Biochemist: The target is RlmB, a 23S rRNA methyltransferase from Gammaproteobacteria: MTDQVYGLHALEPLLAKHPEQIFQVVFCEGRLNARQQALLDLAMQLGVRVQRAPKKVFDQLAGVHQGVYADVAAQAAYTEADLLDWVAKTTDPLLVFLDEVQDPHNLGAILRTADATGVTAVVVPKNNAVGLNATVRKVASGGAESVPLVVVTNLVRTMEQLQQQGVWFTGLAGETEQTLYQADLTGPVAIVLGAEGKGLRPLTRKACDYLVAIPMQGQVSSLNVSVAAGVTLYEAVRQRQLK

The starting design is a 64-residue minibinder: SELDEKFDRHERFFLQLLRNLEAQLRDARRSGASGARIETLRIMVRNARRWLRIHRRKREERRQ

Where does it sit?

Structural biologist: Its two helices cover target helices, strands and loops around Ala88–Asp92, Glu160–Trp168, Asp184–Val189 and Lys206–Tyr210. All structures and outcomes here are computed predictions, untested by experiment.

Biochemist: Binder Phe13 touches target Gln163 and Gln164, while binder Lys58 pairs with target Asp184. Does Phe13Met with Lys58Ala improve, impair or maintain binding?

Structural biologist: It likely impairs it greatly, with no reliable pose predicted. The lost salt bridge may contribute.

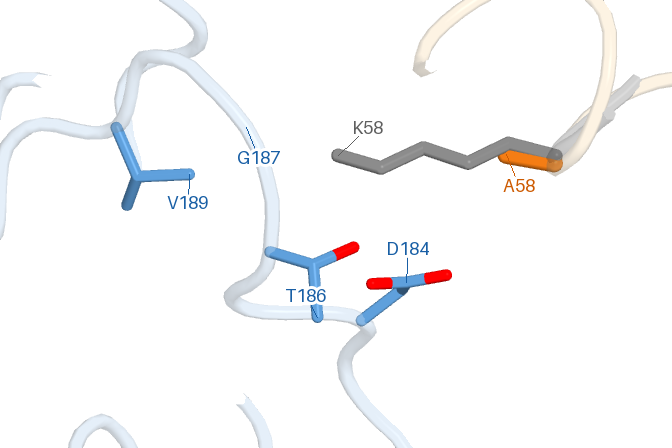
Lys58Ala overlaid on the earlier pose, old side chain gray and new orange, with target residues including Asp184 and Thr186 in blue. These views use one predicted model apiece and draw its polar contacts as dashes; the discussion ignores those that don't recur across predictions.

Biochemist: Binder His10 contacts target Gln163 and Trp168 and hydrogen-bonds to Asp209. Does His10Asn favour binding or disfavour it?

Structural biologist: It strongly disfavours predicted binding, leaving the placement uncertain. Asparagine probably cannot replace the ring's packing.

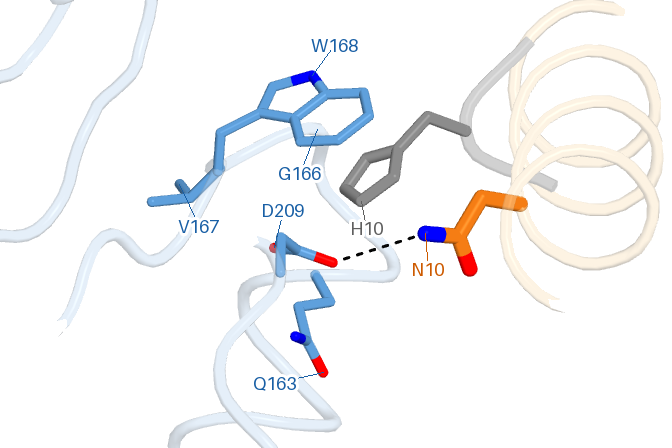
His10Asn beside target Gln163, Trp168 and Asp209.

Biochemist: Binder Arg50 touches target Thr91 and pairs with Asp92. Is Arg50Lys a poorer binder than the current lead?

Structural biologist: Yes, it is predicted to be poorer, with no settled pose. Charge is preserved, so arginine's reach or forked tip may matter.

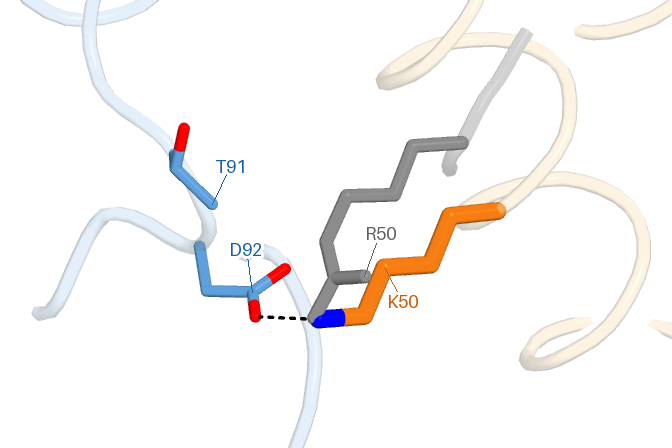
Arg50Lys beside target Thr91 and Asp92.

Biochemist: Binder Arg9 salt-bridges target Asp209. True or false: Arg9Phe would favour binding.

Structural biologist: False; predicted binding falls sharply, without convincing docking. A hydrophobic ring probably suits this polar patch poorly.

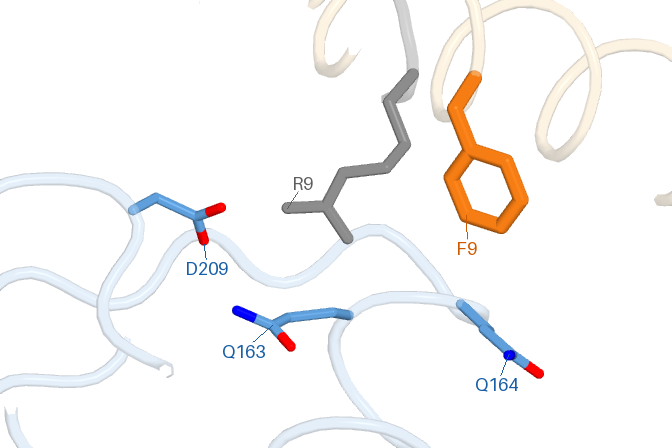
Arg9Phe near target Gln163, Gln164 and Asp209.

Biochemist: Binder Phe13 meets target Gln163 and Gln164, and binder Phe14 covers target Gly166. What is your estimate for Phe13Ala with Phe14Ile?

Structural biologist: A large predicted improvement, making this the current lead. Ala13 retains target Gln164 and Ile14 retains target Gly166, though binder Arg9 loses its salt bridge. Less bulk may seat the first helix better, but neither mutation is isolated.

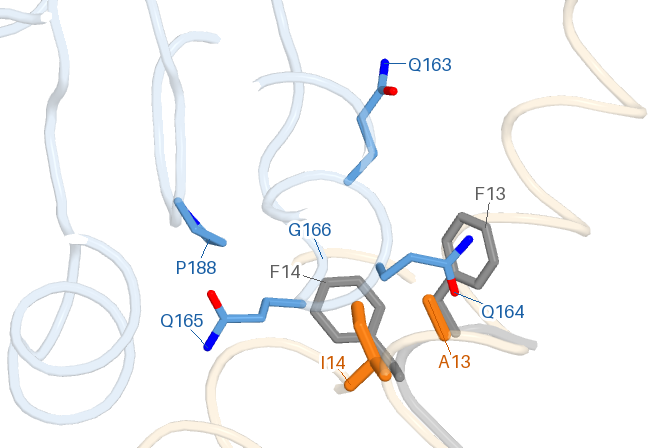
Phe13Ala and Phe14Ile against target Gln163–Gly166.

Biochemist: Binder Ala13 touches target Gln164. Binder Trp51 contacts target Val87, Ala88, Pro93, Pro188 and the Thr91 backbone. Does Ala13Thr with Trp51His favour binding?

Structural biologist: It is predicted to disfavour it heavily. No dependable pose emerges, so contacts cannot apportion blame.

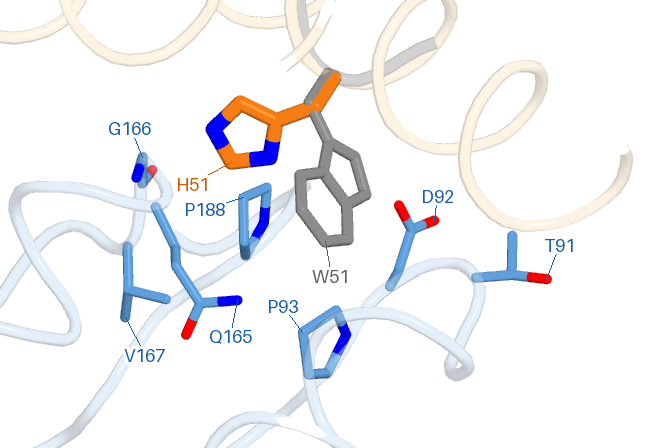
Trp51His overlaid on the earlier pose, near target Thr91, Pro93 and Pro188.

Biochemist: Binder His10 still meets target Gln163, Trp168 and Asp209. Is His10Tyr a poorer binder?

Structural biologist: Yes, poorer in the prediction. Tyrosine keeps those partners, adding a hydrogen bond to target Gln163 and contact with Gly166, so the contacts don't explain the decline.

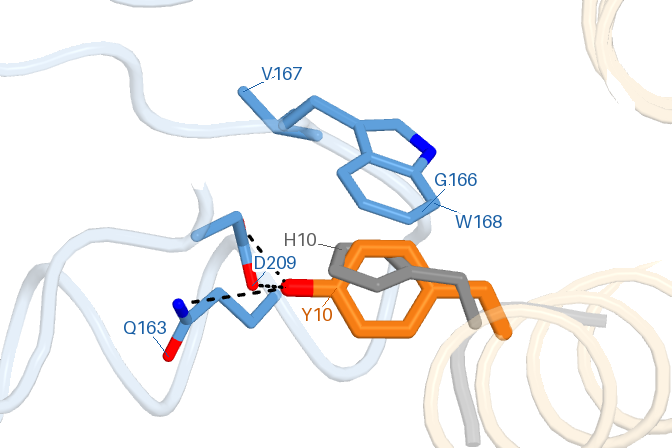
His10Tyr among target Gln163, Gly166, Trp168 and Asp209.

Biochemist: Binder Arg57 bonds to target Asp184 and Thr186, near Lys243; binder Arg62 grazes target Gln178. True or false: Arg57Tyr with Arg62Thr would favour binding.

Structural biologist: False; expected binding is far weaker. Neither new residue holds a lasting contact, and losing Arg57's salt bridge and hydrogen bond plausibly contributes.

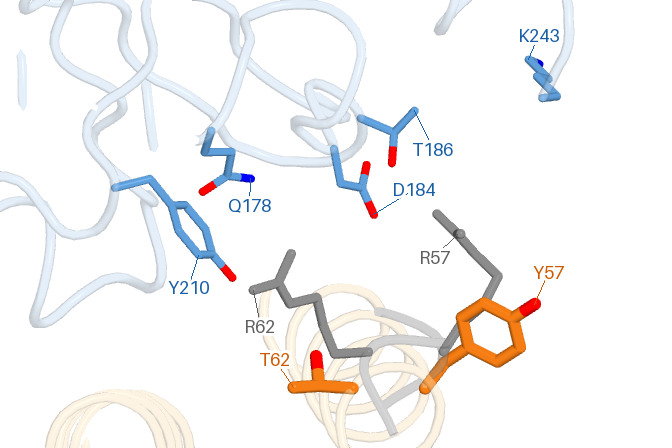
Arg57Tyr and Arg62Thr with target Gln178, Asp184 and Thr186.

Biochemist: Binder Asn47 hydrogen-bonds to the target backbone at Ala88–Thr90, as binder Lys58 does at Asp184 and Thr186. Would Asn47His with Lys58Tyr improve or impair binding?

Structural biologist: Likely impair it severely; the modelled complex is unreliable. Rings may be unable to reproduce those backbone bonds.

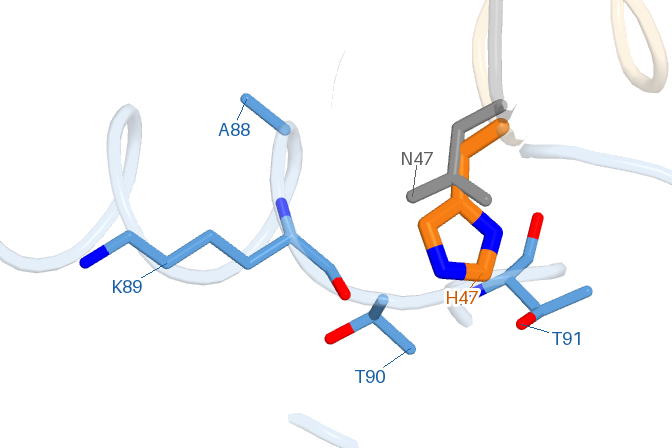
Asn47His overlaid on the earlier pose, beside target Ala88–Thr91.

Biochemist: Binder Ala13 and Ile43 rest against target Gln164 and Lys89, respectively. Does Ala13His with Ile43Asp favour or disfavour binding?

Structural biologist: It disfavours modelled binding. His13 keeps its partner, but Asp43 has none, and binder Asn47 loses its bond to target Lys89. That lysine may be better met by nonpolar packing than by opposite charge.

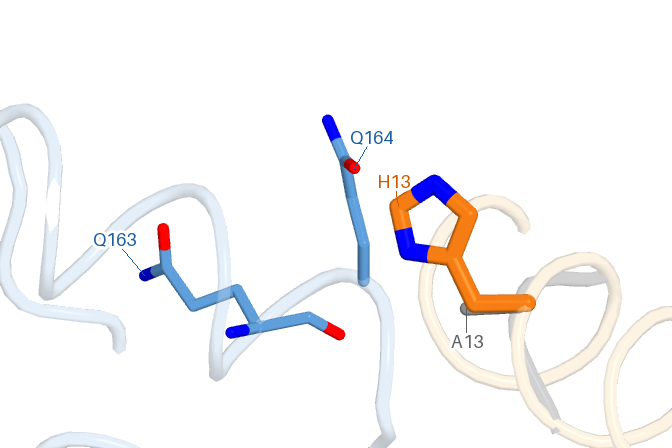
Ala13His beside target Gln163 and Gln164.

Biochemist: Binder Lys6 touches target Asp209, and binder Phe7 lies against target Trp168. Is the Lys6Trp, Phe7Tyr mutant a poorer binder?

Structural biologist: Yes, far poorer by prediction, with no clear pose. Removing positive charge near aspartate or adding a hydroxyl to an aromatic contact could be responsible.

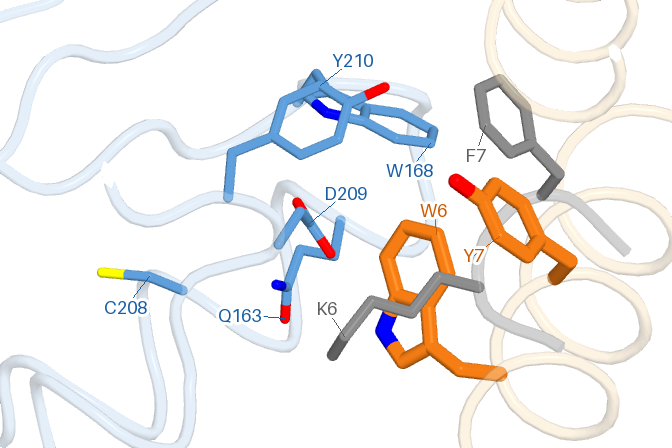
Lys6Trp and Phe7Tyr near target Trp168 and Asp209.

Biochemist: Binder Ala13 meets target Gln164, and binder Ile54 covers target Gly187. True or false: Ala13Gln with Ile54Phe would favour binding.

Structural biologist: False; computed binding drops steeply, and docking is uncertain. Both residues grow, so crowding is possible on either helix.

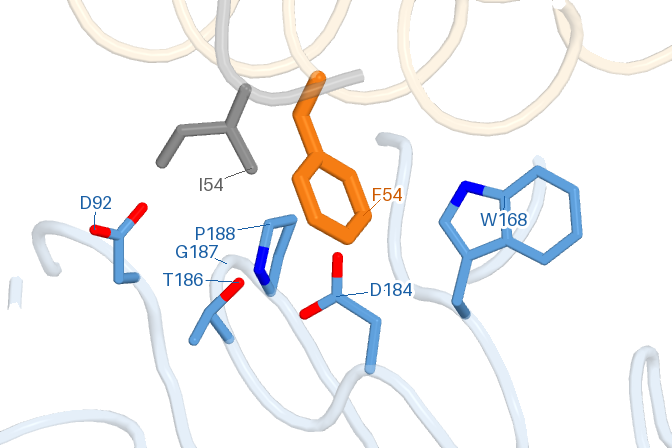
Ile54Phe near target Thr186, Gly187 and Pro188.

Biochemist: Binder Arg57 engages target Asp184 and Thr186. What do you expect from Arg57Gly alone?

Structural biologist: I expect impaired binding. Glycine gives up both contacts and may also loosen the second helix.

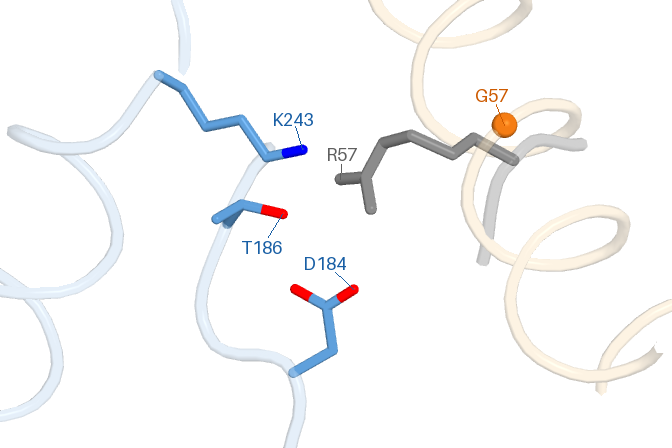
Arg57Gly with target Asp184, Thr186 and Lys243.

Biochemist: Binder Trp51 sits against target Pro93 and Pro188, and binder Ile54 against target Gly187. Does Trp51Tyr with Ile54His favour binding?

Structural biologist: It markedly disfavours predicted binding. Tyr51 hydrogen-bonds to the target backbone at Val87 and Thr90, and His54 at Thr186. However, binder Asn47 loses its bond to target Thr90, and binder Arg57 both its bonds, so the new interactions may displace better ones.

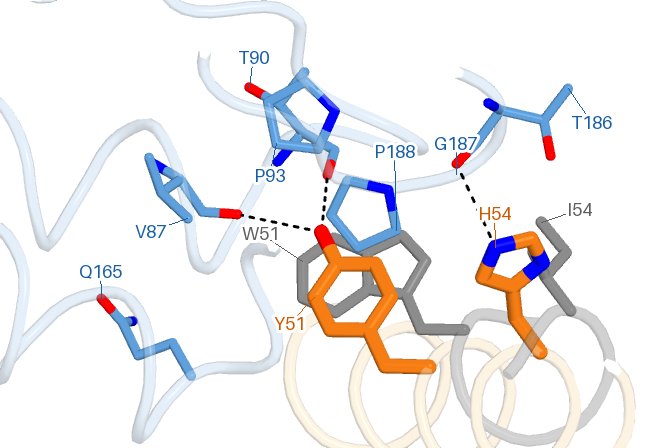
Trp51Tyr and Ile54His near target Val87, Thr90 and Thr186.

Biochemist: Binder Ile54 and Lys58 contact the target loop at Gly187, Asp184 and Thr186. Is the Ile54Lys, Lys58Ala mutant a poorer binder?

Structural biologist: Yes, much poorer as modelled, with no trustworthy placement. Moving the lysine one helical turn probably sacrifices both packing and backbone bonds.

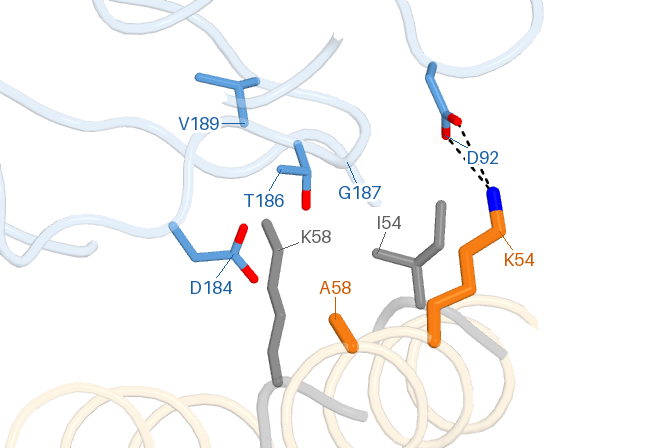
Ile54Lys and Lys58Ala beside target Asp184, Thr186 and Gly187.

Biochemist: Binder Ala13 and Ile54 still touch target Gln164 and Gly187. True or false: Ala13Phe with Ile54Lys would favour binding.

Structural biologist: False; the predicted loss is large and the pose unresolved. Renewed bulk at 13, charge at 54, or both may interfere.

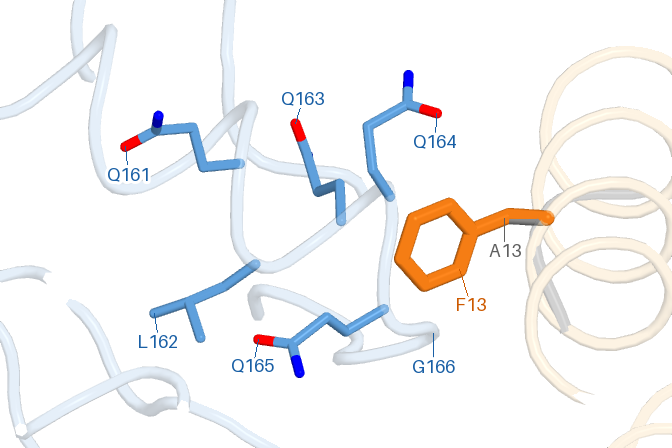
Ala13Phe overlaid on the earlier pose, near target Gln163 and Gln164.

Biochemist: Binder Ile14 covers target Gly166. Does Ile14Met improve, impair or maintain binding?

Structural biologist: It improves predicted binding and becomes the current lead. Methionine also reaches target Gln165, perhaps because it is longer and more flexible. Binder Arg9 and His10 now bond to target Glu160, and binder Lys58 meets target Trp168. In exchange, binder Lys6 and His10 lose interactions with target Asp209, and His10 leaves target Trp168.

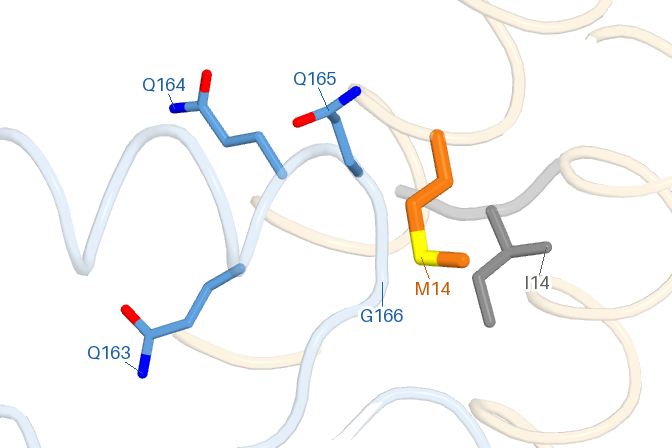
Ile14Met against target Gln165 and Gly166.

Biochemist: Binder Trp51 now hydrogen-bonds to target Asp92 while touching Val87, Ala88, Pro93 and Pro188. Binder Arg59 only brushes target Trp168. Does Trp51Asn with Arg59Val favour binding or disfavour it?

Structural biologist: It favours predicted binding, and both mutations are kept. Asn51 bonds to the target's Gln165 backbone and still touches Pro188, while Val59 rests on target Trp168. Binder Met14 gains target Gln164, and binder Asn47 trades target Thr90 for Thr91. The new backbone bond, the nonpolar contact, or both could explain the gain.

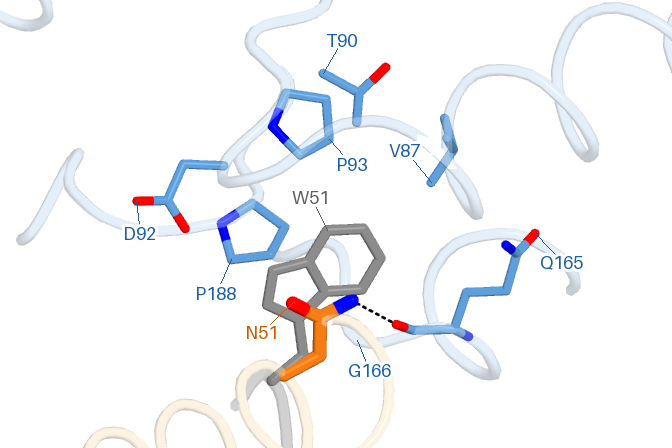
Trp51Asn near target Asp92, Gln165 and Pro188.

Biochemist: Which design comes out best?

Structural biologist: That mutant, predicted to bind far better than the start, with a confidently modelled interface. It carries Phe13Ala, Phe14Met, Trp51Asn and Arg59Val: SELDEKFDRHERAMLQLLRNLEAQLRDARRSGASGARIETLRIMVRNARRNLRIHRRKVEERRQ

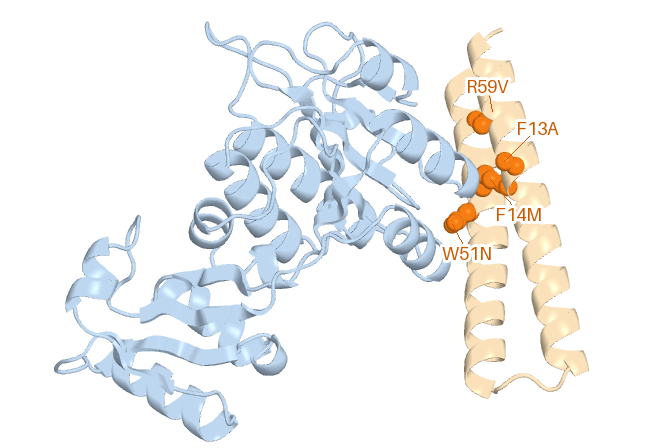
The final complex, target pale blue and binder pale orange, with side chains that differ from the start as orange spheres.

Biochemist: So what does this target want from a binder?

Structural biologist: On the binder's first helix, the predictions favour small Ala13 and flexible Met14 against target Gln164–Gly166, aromatic Phe7 on target Trp168, and Lys6, Arg9 and His10 facing the target's acidic Asp209 and Glu160.

On the second, they favour nonpolar Ile43, Ile54 and Val59 against target Lys89, Pro188 and Trp168, respectively. Binder Asn47 and Asn51 supply compact amides for bonding to the target backbone. Binder Arg50 pairs with target Asp92, and binder Arg57 and Lys58 engage target Asp184.

Single mutants support the choices at binder positions 9, 10, 14, 50 and 57; the rest come from pairs and are less certain. The predictions argue against removing those positive charges, swapping Arg50 for lysine, replacing His10 with asparagine or tyrosine, enlarging Ala13, putting an acid at 43, or placing rings or charge at 54.